Client: Which surface of the target does this nanobody cover?

Consultant: A mostly helical patch, rich in leucines and acidic residues, on succinate dehydrogenase assembly factor 2 from Orientia tsutsugamushi.

Client: The target sequence is: MIYRATYRGCKESDLLLSKFLSKHLEFLSDKELLDFALILDCDDKDVYEWTTNKKPSPKHLNKKLISMLKSIEQL

The starting nanobody, numbered sequentially rather than by an antibody scheme, is: EVQLVESGGGLVQPGRSLTLSCAASGFPVIHNFMGWYRQAPGKQRELVAAIYSHRAVDADSVKGRFTISRDNAKNSIYLQMNSLRPEDTALYYCAAFVIYGGRQYWGQGTQVTVSS

The predicted pose of the binder on its target:
Amino acid sequence: MIYRATYRGCKESDLLLSKFLSKHLEFLSDKELLDFALILDCDDKDVYEWTTNKKPSPKHLNKKLISMLKSIEQL
Amino acid sequence: EVQLVESGGGLVQPGRSLTLSCAASGFPVIHNFMGWYRQAPGKQRELVAAIYSHRAVDADSVKGRFTISRDNAKNSIYLQMNSLRPEDTALYYCAAFVIYGGRQYWGQGTQVTVSS
Repeated sequence: MIYRATYRGCKESDLLLSKFLSKHLEFLSDKELLDFALILDCDDKDVYEWTTNKKPSPKHLNKKLISMLKSIEQL
Repeated sequence: EVQLVESGGGLVQPGRSLTLSCAASGFPVIHNFMGWYRQAPGKQRELVAAIYSHRAVDADSVKGRFTISRDNAKNSIYLQMNSLRPEDTALYYCAAFVIYGGRQYWGQGTQVTVSS
């Protein structure tokens, strides 16, 4: 049982990321795929807070991808 | 038990090639977002290549010199590193982002040193 970190995300964050790839994978540019990998590198809790507007996303992350993730999270 | 074990690092001369391997156990590489990262002393970790489904991409910092690939039968990913430069010197990590379940896994890293 070796993990880099204890799971800390939420169910909604995991589903959000899965839905994003299911919907967009074929249409993302190479750069956008690399930028999405940077988002995956982040803590799931932080991703949830960015996509639900609890705090602003870091400037180095692709704002278009964050906006697209927010659109998946509607409702 | 999930493990990622990197291998293939070493000391090489500028202009030479090196292939890194990452053997995964505890999950299938085919269904997950996998990447190679590197970290030089005093610098932030940076992504150099990623693979998911049929998509494989390399970062601008290594554009055209590094190629990520996957062998599903061996449950492994690879990084072919060509035209190595001293600035490629770093600790190279294999990473898996298991989207189902939201877990991140990292190997211990393999050192690549490019020096004459």

Consultant: That is our first working design. All structures and shifts in binding here come from computation, not experiment.

Client: Take R55->N in CDR2 with I99->R in CDR3. R55 hydrogen-bonds to the target backbone at L25 and L28, forms a salt bridge with D30 and touches L33. I99 rests against target S18 and L21.

Consultant: Predicted affinity decreases, and no reliable pose emerges. Asparagine probably lacks the reach and charge needed at 55, while arginine may sit poorly beside a leucine.

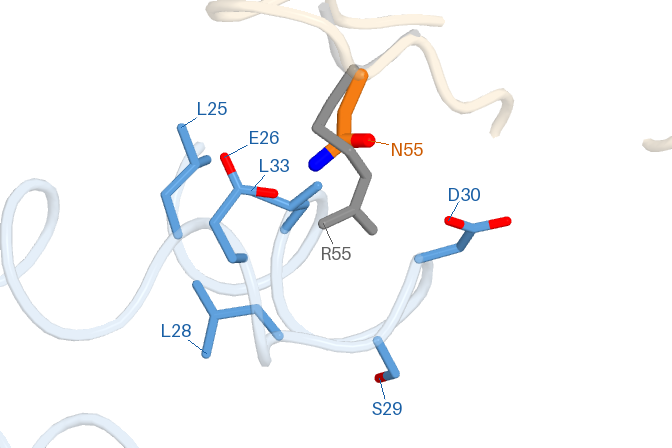
R55->N laid onto the earlier pose near target L25, L28 and D30, with the old side chain gray, the new orange and target residues blue. Dashes in these pictures mark polar contacts in a single prediction; a bond that most other predictions lack is treated as absent in the text.

Client: What about F33->V in CDR1 with F97->I in CDR3? F33 covers target L33, A37 and L40, and F97 meets target L40 and D41.

Consultant: Predicted binding is reduced, with the placement uncertain. Both replacements are hydrophobic, but may be too small to cover what the rings do.

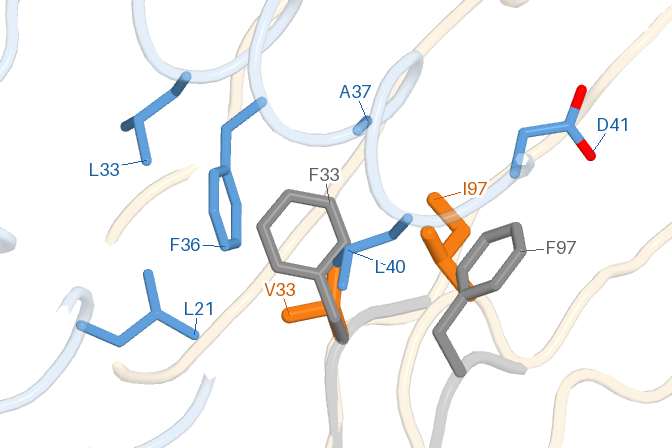
F33->V and F97->I laid onto the earlier pose near target L33, A37, L40 and D41.

Client: And A59->F with R103->S? A59 grazes target L34, and R103 lies against target Y7.

Consultant: Predicted binding is essentially unchanged, so neither is kept. The nanobody sits differently, with F59 against target S18 and L21 and S103 just reaching D30, which makes the individual edits hard to judge.

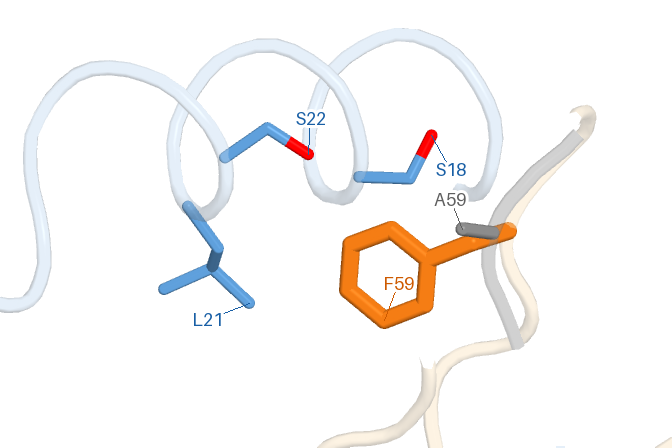
A59->F near target S18 and L21, with the old binder laid onto the new pose.

Client: How about D58->S with G101->L? The originals only brush target L34 and D14, respectively.

Consultant: Predicted affinity holds level, and the working design stays. S58 remains marginal and L101 finds no stable partner, while gains and losses elsewhere may cancel.

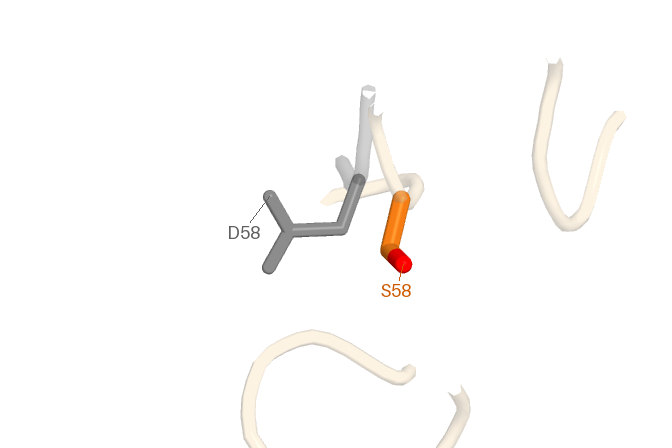
D58->S, with no target residue close enough to draw.

Client: Consider Y52->V with R55->Y. Y52 leans on target L21 and L25, and R55 has its backbone bonds and salt bridge.

Consultant: This pair decreases predicted affinity and yields no dependable pose. Tyrosine cannot supply arginine's charge, and valine probably falls short of the leucines. Either could be responsible.

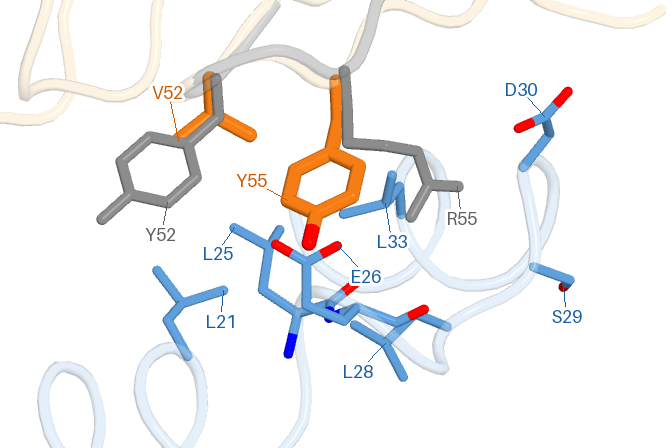
Y52->V and R55->Y laid onto the earlier pose near target L21, L25 and D30.

Client: What does V57->A do alone? This CDR2 valine touches target D30, L33 and L34.

Consultant: Predicted binding is improved, making this the working design. A57 keeps target D30 and L34, while binder F33 adds target L21 and F36, and framework L47 adds target L38. The smaller side chain plausibly lets its neighbours settle closer.

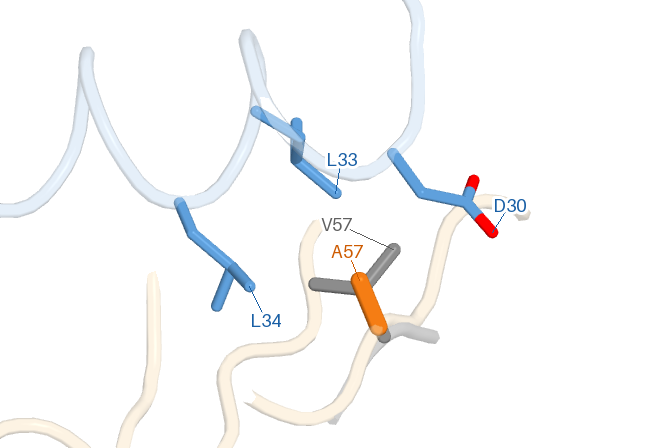
V57->A beside target D30, L33 and L34.

Client: From there, A57->I with Q104->H? A57 meets target D30 and L34, while Q104 in CDR3 hydrogen-bonds to the target backbone at L40 and D41.

Consultant: Predicted affinity decreases sharply, leaving no trustworthy pose. Isoleucine may crowd a site that prefers alanine to valine, and histidine may miss glutamine's bonds.

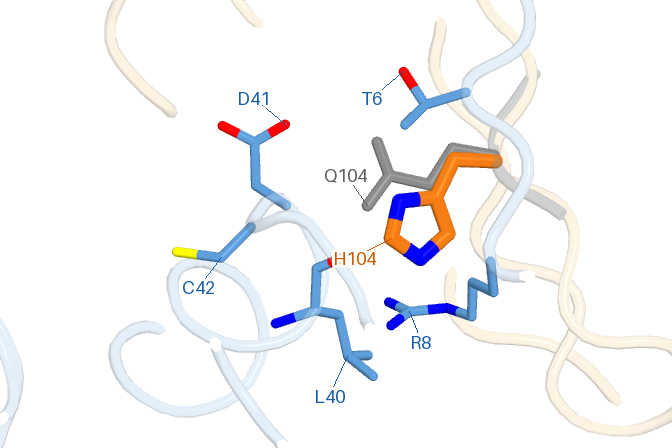
Q104->H laid onto the earlier pose near target L40, D41 and C42.

Client: Suppose R55->Y comes with I99->L. R55 grips target L25, L28 and D30, and I99 touches target S18 and L21.

Consultant: Predicted binding is greatly reduced, and the pose is unresolved. Every design replacing R55 fares worse, suggesting that its charge and hydrogen bonds matter, although each carries a second edit.

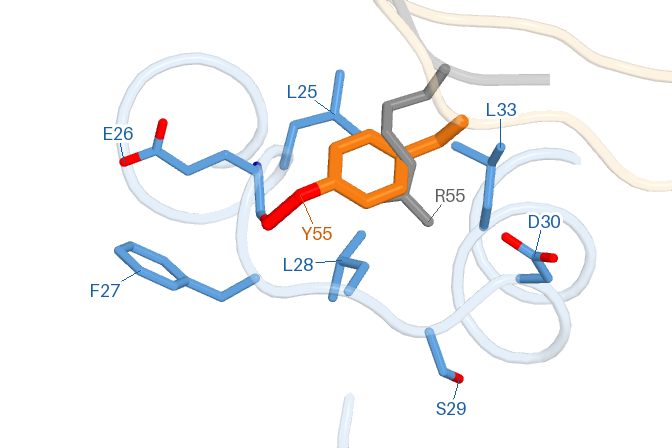
R55->Y near target L25, L28 and D30.

Client: What of I99->F with Y100->G? I99 has those same contacts, and Y100 lies against target S18 and hydrogen-bonds to it.

Consultant: Predicted affinity increases greatly, and both edits join the working design. F99 spans target L17, S18 and L21, and the G100 backbone bonds to target D14, as binder G102 stops doing so. The ring probably fills the leucine patch better, while glycine may let the loop adjust. Their shares cannot be separated here.

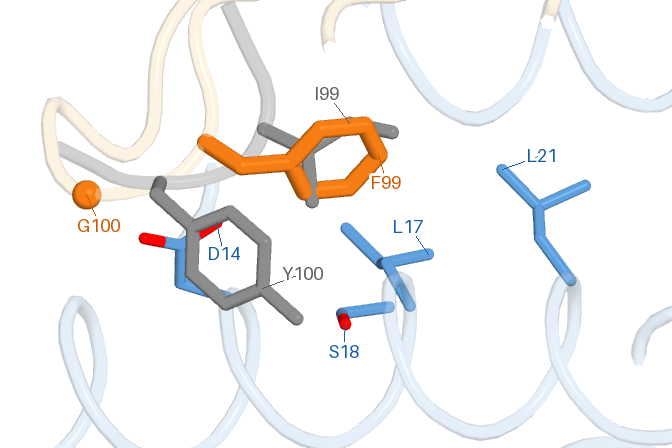
I99->F and Y100->G beside target D14, L17, S18 and L21.

Client: Then F33->L with F99->H? F33 now covers target L21, L33, F36, A37 and L40, and F99 covers target L17, S18 and L21.

Consultant: There is a large decrease in predicted affinity. The binder's new leucine retains only target A37 and L40, and H99 trades its packing for a hydrogen bond to target S18. Lost hydrophobic coverage is the likely cost.

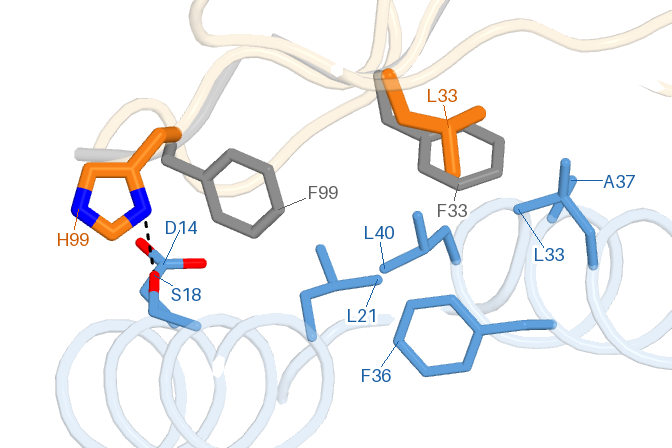
F33->L and F99->H near target S18, L21, A37 and L40.

Client: And F97->T with G102->I? F97 now sits against target L17 and L40, while G102 skims target C10, D14 and D44.

Consultant: Predicted binding is much reduced. T97 keeps only target L40, I102 makes no lasting contact, and Q104 loses its bond to target D41. Threonine may be too small, or isoleucine may strain the loop.

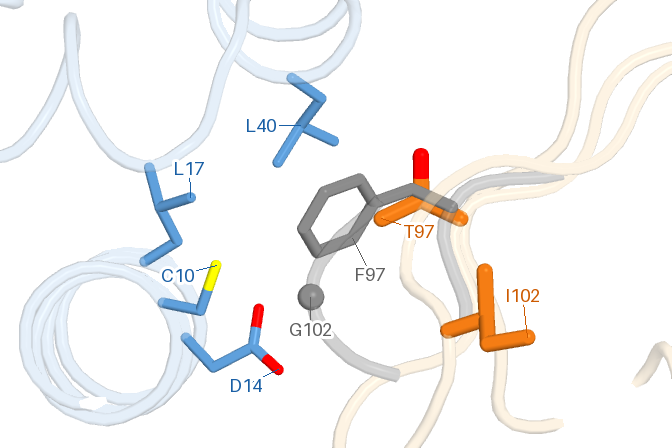
F97->T and G102->I near target C10, D14, L17 and L40.

Client: How about F97->Y with G101->Y? F97 touches those same leucines, and G101 grazes target C10 and D14.

Consultant: Predicted affinity increases, so the working design takes both. Y97 keeps target L17 and L40 and adds contact and a hydrogen bond with D44, whereas Y101 hardly reaches target D14. That points tentatively to Y97, whose hydroxyl suits an acidic neighbour.

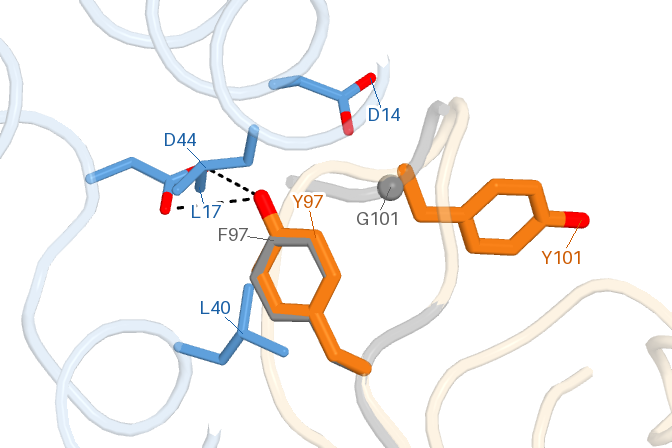
F97->Y and G101->Y near target D14, L17, L40 and D44.

Client: What happens with S53->N and V98->I? S53 is at the fringe of target L25, and V98 at that of target D14.

Consultant: Predicted binding is about the same, and neither is carried forward. Both positions stay peripheral. Y97 loses its hold on target D44 without evident cost, which cautions against crediting that bond too much.

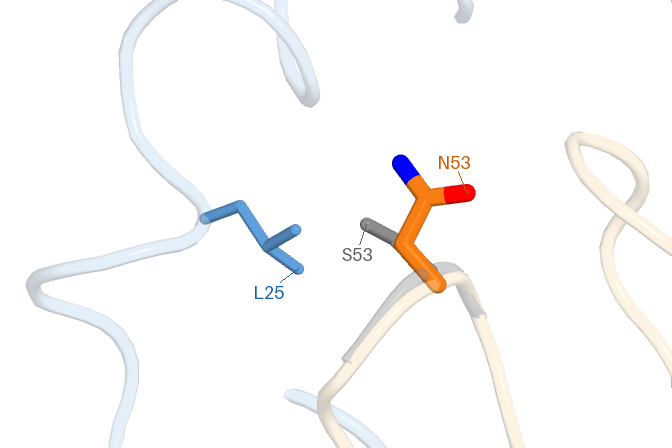
S53->N beside target L25.

Client: And F99->M alone, replacing the ring against target L17, S18 and L21?

Consultant: Predicted affinity decreases steeply. M99 keeps only target S18, and Q104 loses its bond to target D41. This single edit shows that F99 matters, probably because a flexible chain covers the leucines less well than a broad ring.

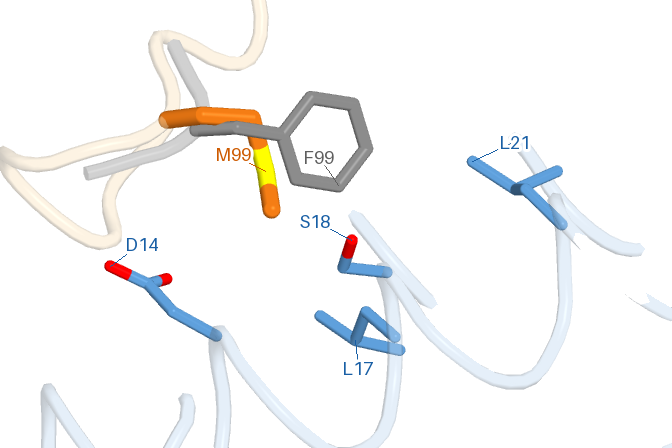
F99->M beside target L17, S18 and L21.

Client: Consider Y97->M with R103->Q. Y97 engages target L17, L40 and D44, while R103 now only brushes D44.

Consultant: Predicted binding is strongly reduced. M97 holds only target L40, and Q103 meets target Y7. Binder F99 also loses target L17, and G100 its bond to target D14, so the ring at 97 may help position the loop.

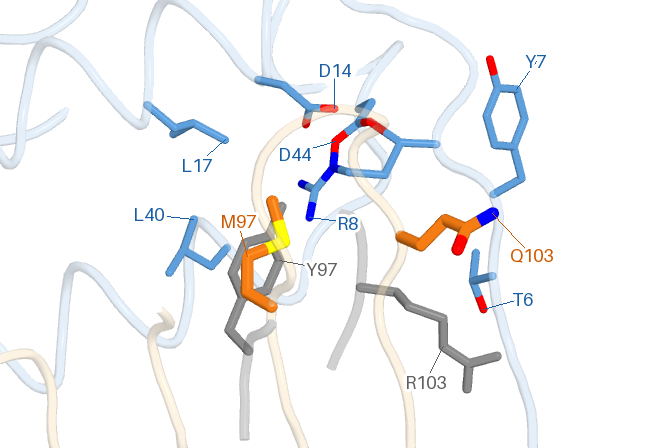
Y97->M and R103->Q near target Y7, L17, L40 and D44.

Client: What about Y52->I with Y97->F? Y52 rests on target L21 and L25, and Y97 has the contacts just described.

Consultant: Together they decrease predicted affinity greatly. I52 scarcely reaches its leucines, and F97 keeps target L17 and L40 but loses D44. Since earlier working designs carry F97, the loss of Y52 is a plausible contributor, though it is not isolated.

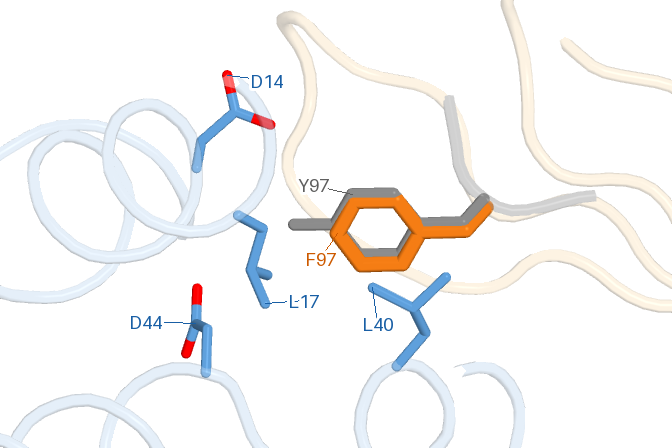
Y97->F near target L17, L40 and D44.

Client: And Y101->L with G102->S? Both originals graze target D14, and G102 also skims target D44.

Consultant: Predicted binding is effectively unchanged, so the working design stands. L101 stays marginal, while S102 touches target C10 and bonds to D14 through both backbone and side chain. The contacts do not explain why this brings no gain.

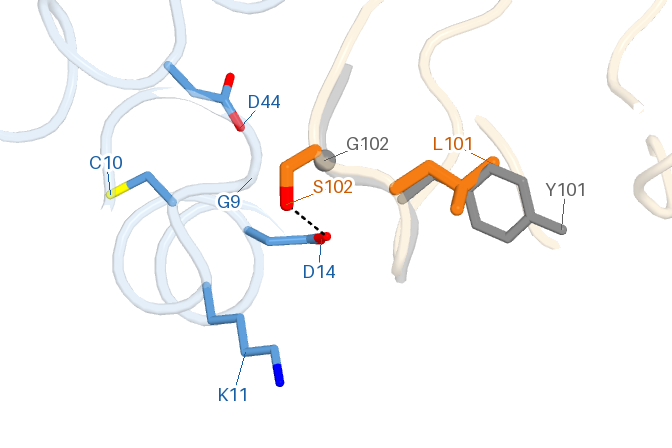
Y101->L and G102->S near target C10, D14 and D44.

Client: Which design comes out best overall?

Consultant: The one carrying V57->A, F97->Y, I99->F, Y100->G and G101->Y, with predicted binding greatly improved over the start: EVQLVESGGGLVQPGRSLTLSCAASGFPVIHNFMGWYRQAPGKQRELVAAIYSHRAADADSVKGRFTISRDNAKNSIYLQMNSLRPEDTALYYCAAYVFGYGRQYWGQGTQVTVSS

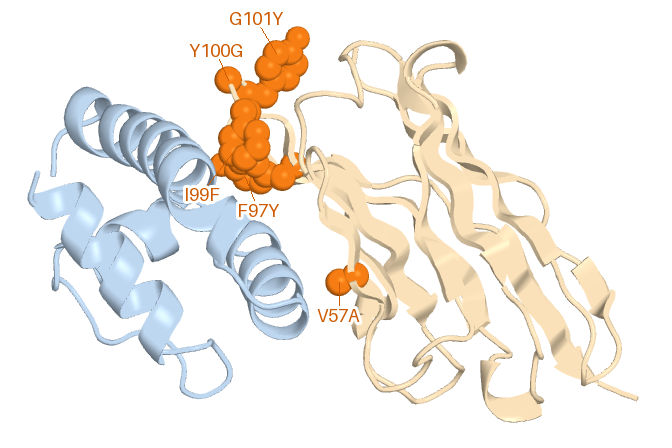
The final complex, with the target pale blue, the binder pale orange and side chains that differ from the start as orange spheres.

Client: So what does this target want from a binder?

Consultant: The predictions favor aromatic rings at binder positions 33, 52, 97 and 99, spread over target L17, L21, L25, L33 and L40, and a small side chain at binder 57. Single edits support F99 and A57, while the case for the others rests on pairs.

Around that core, they favor polar partners for the target's acidic residues: binder R55 for D30 and the nearby backbone, R45 and Q104 for D41, H54 for E26, and the G100 backbone for D14. Binder positions 53, 58, 98 and 101 appear tolerant.

They argue against swapping the core rings for smaller or flexible side chains, replacing R55 or adding bulk at 57. Extra hydrogen bonds at the rim do not necessarily raise predicted affinity.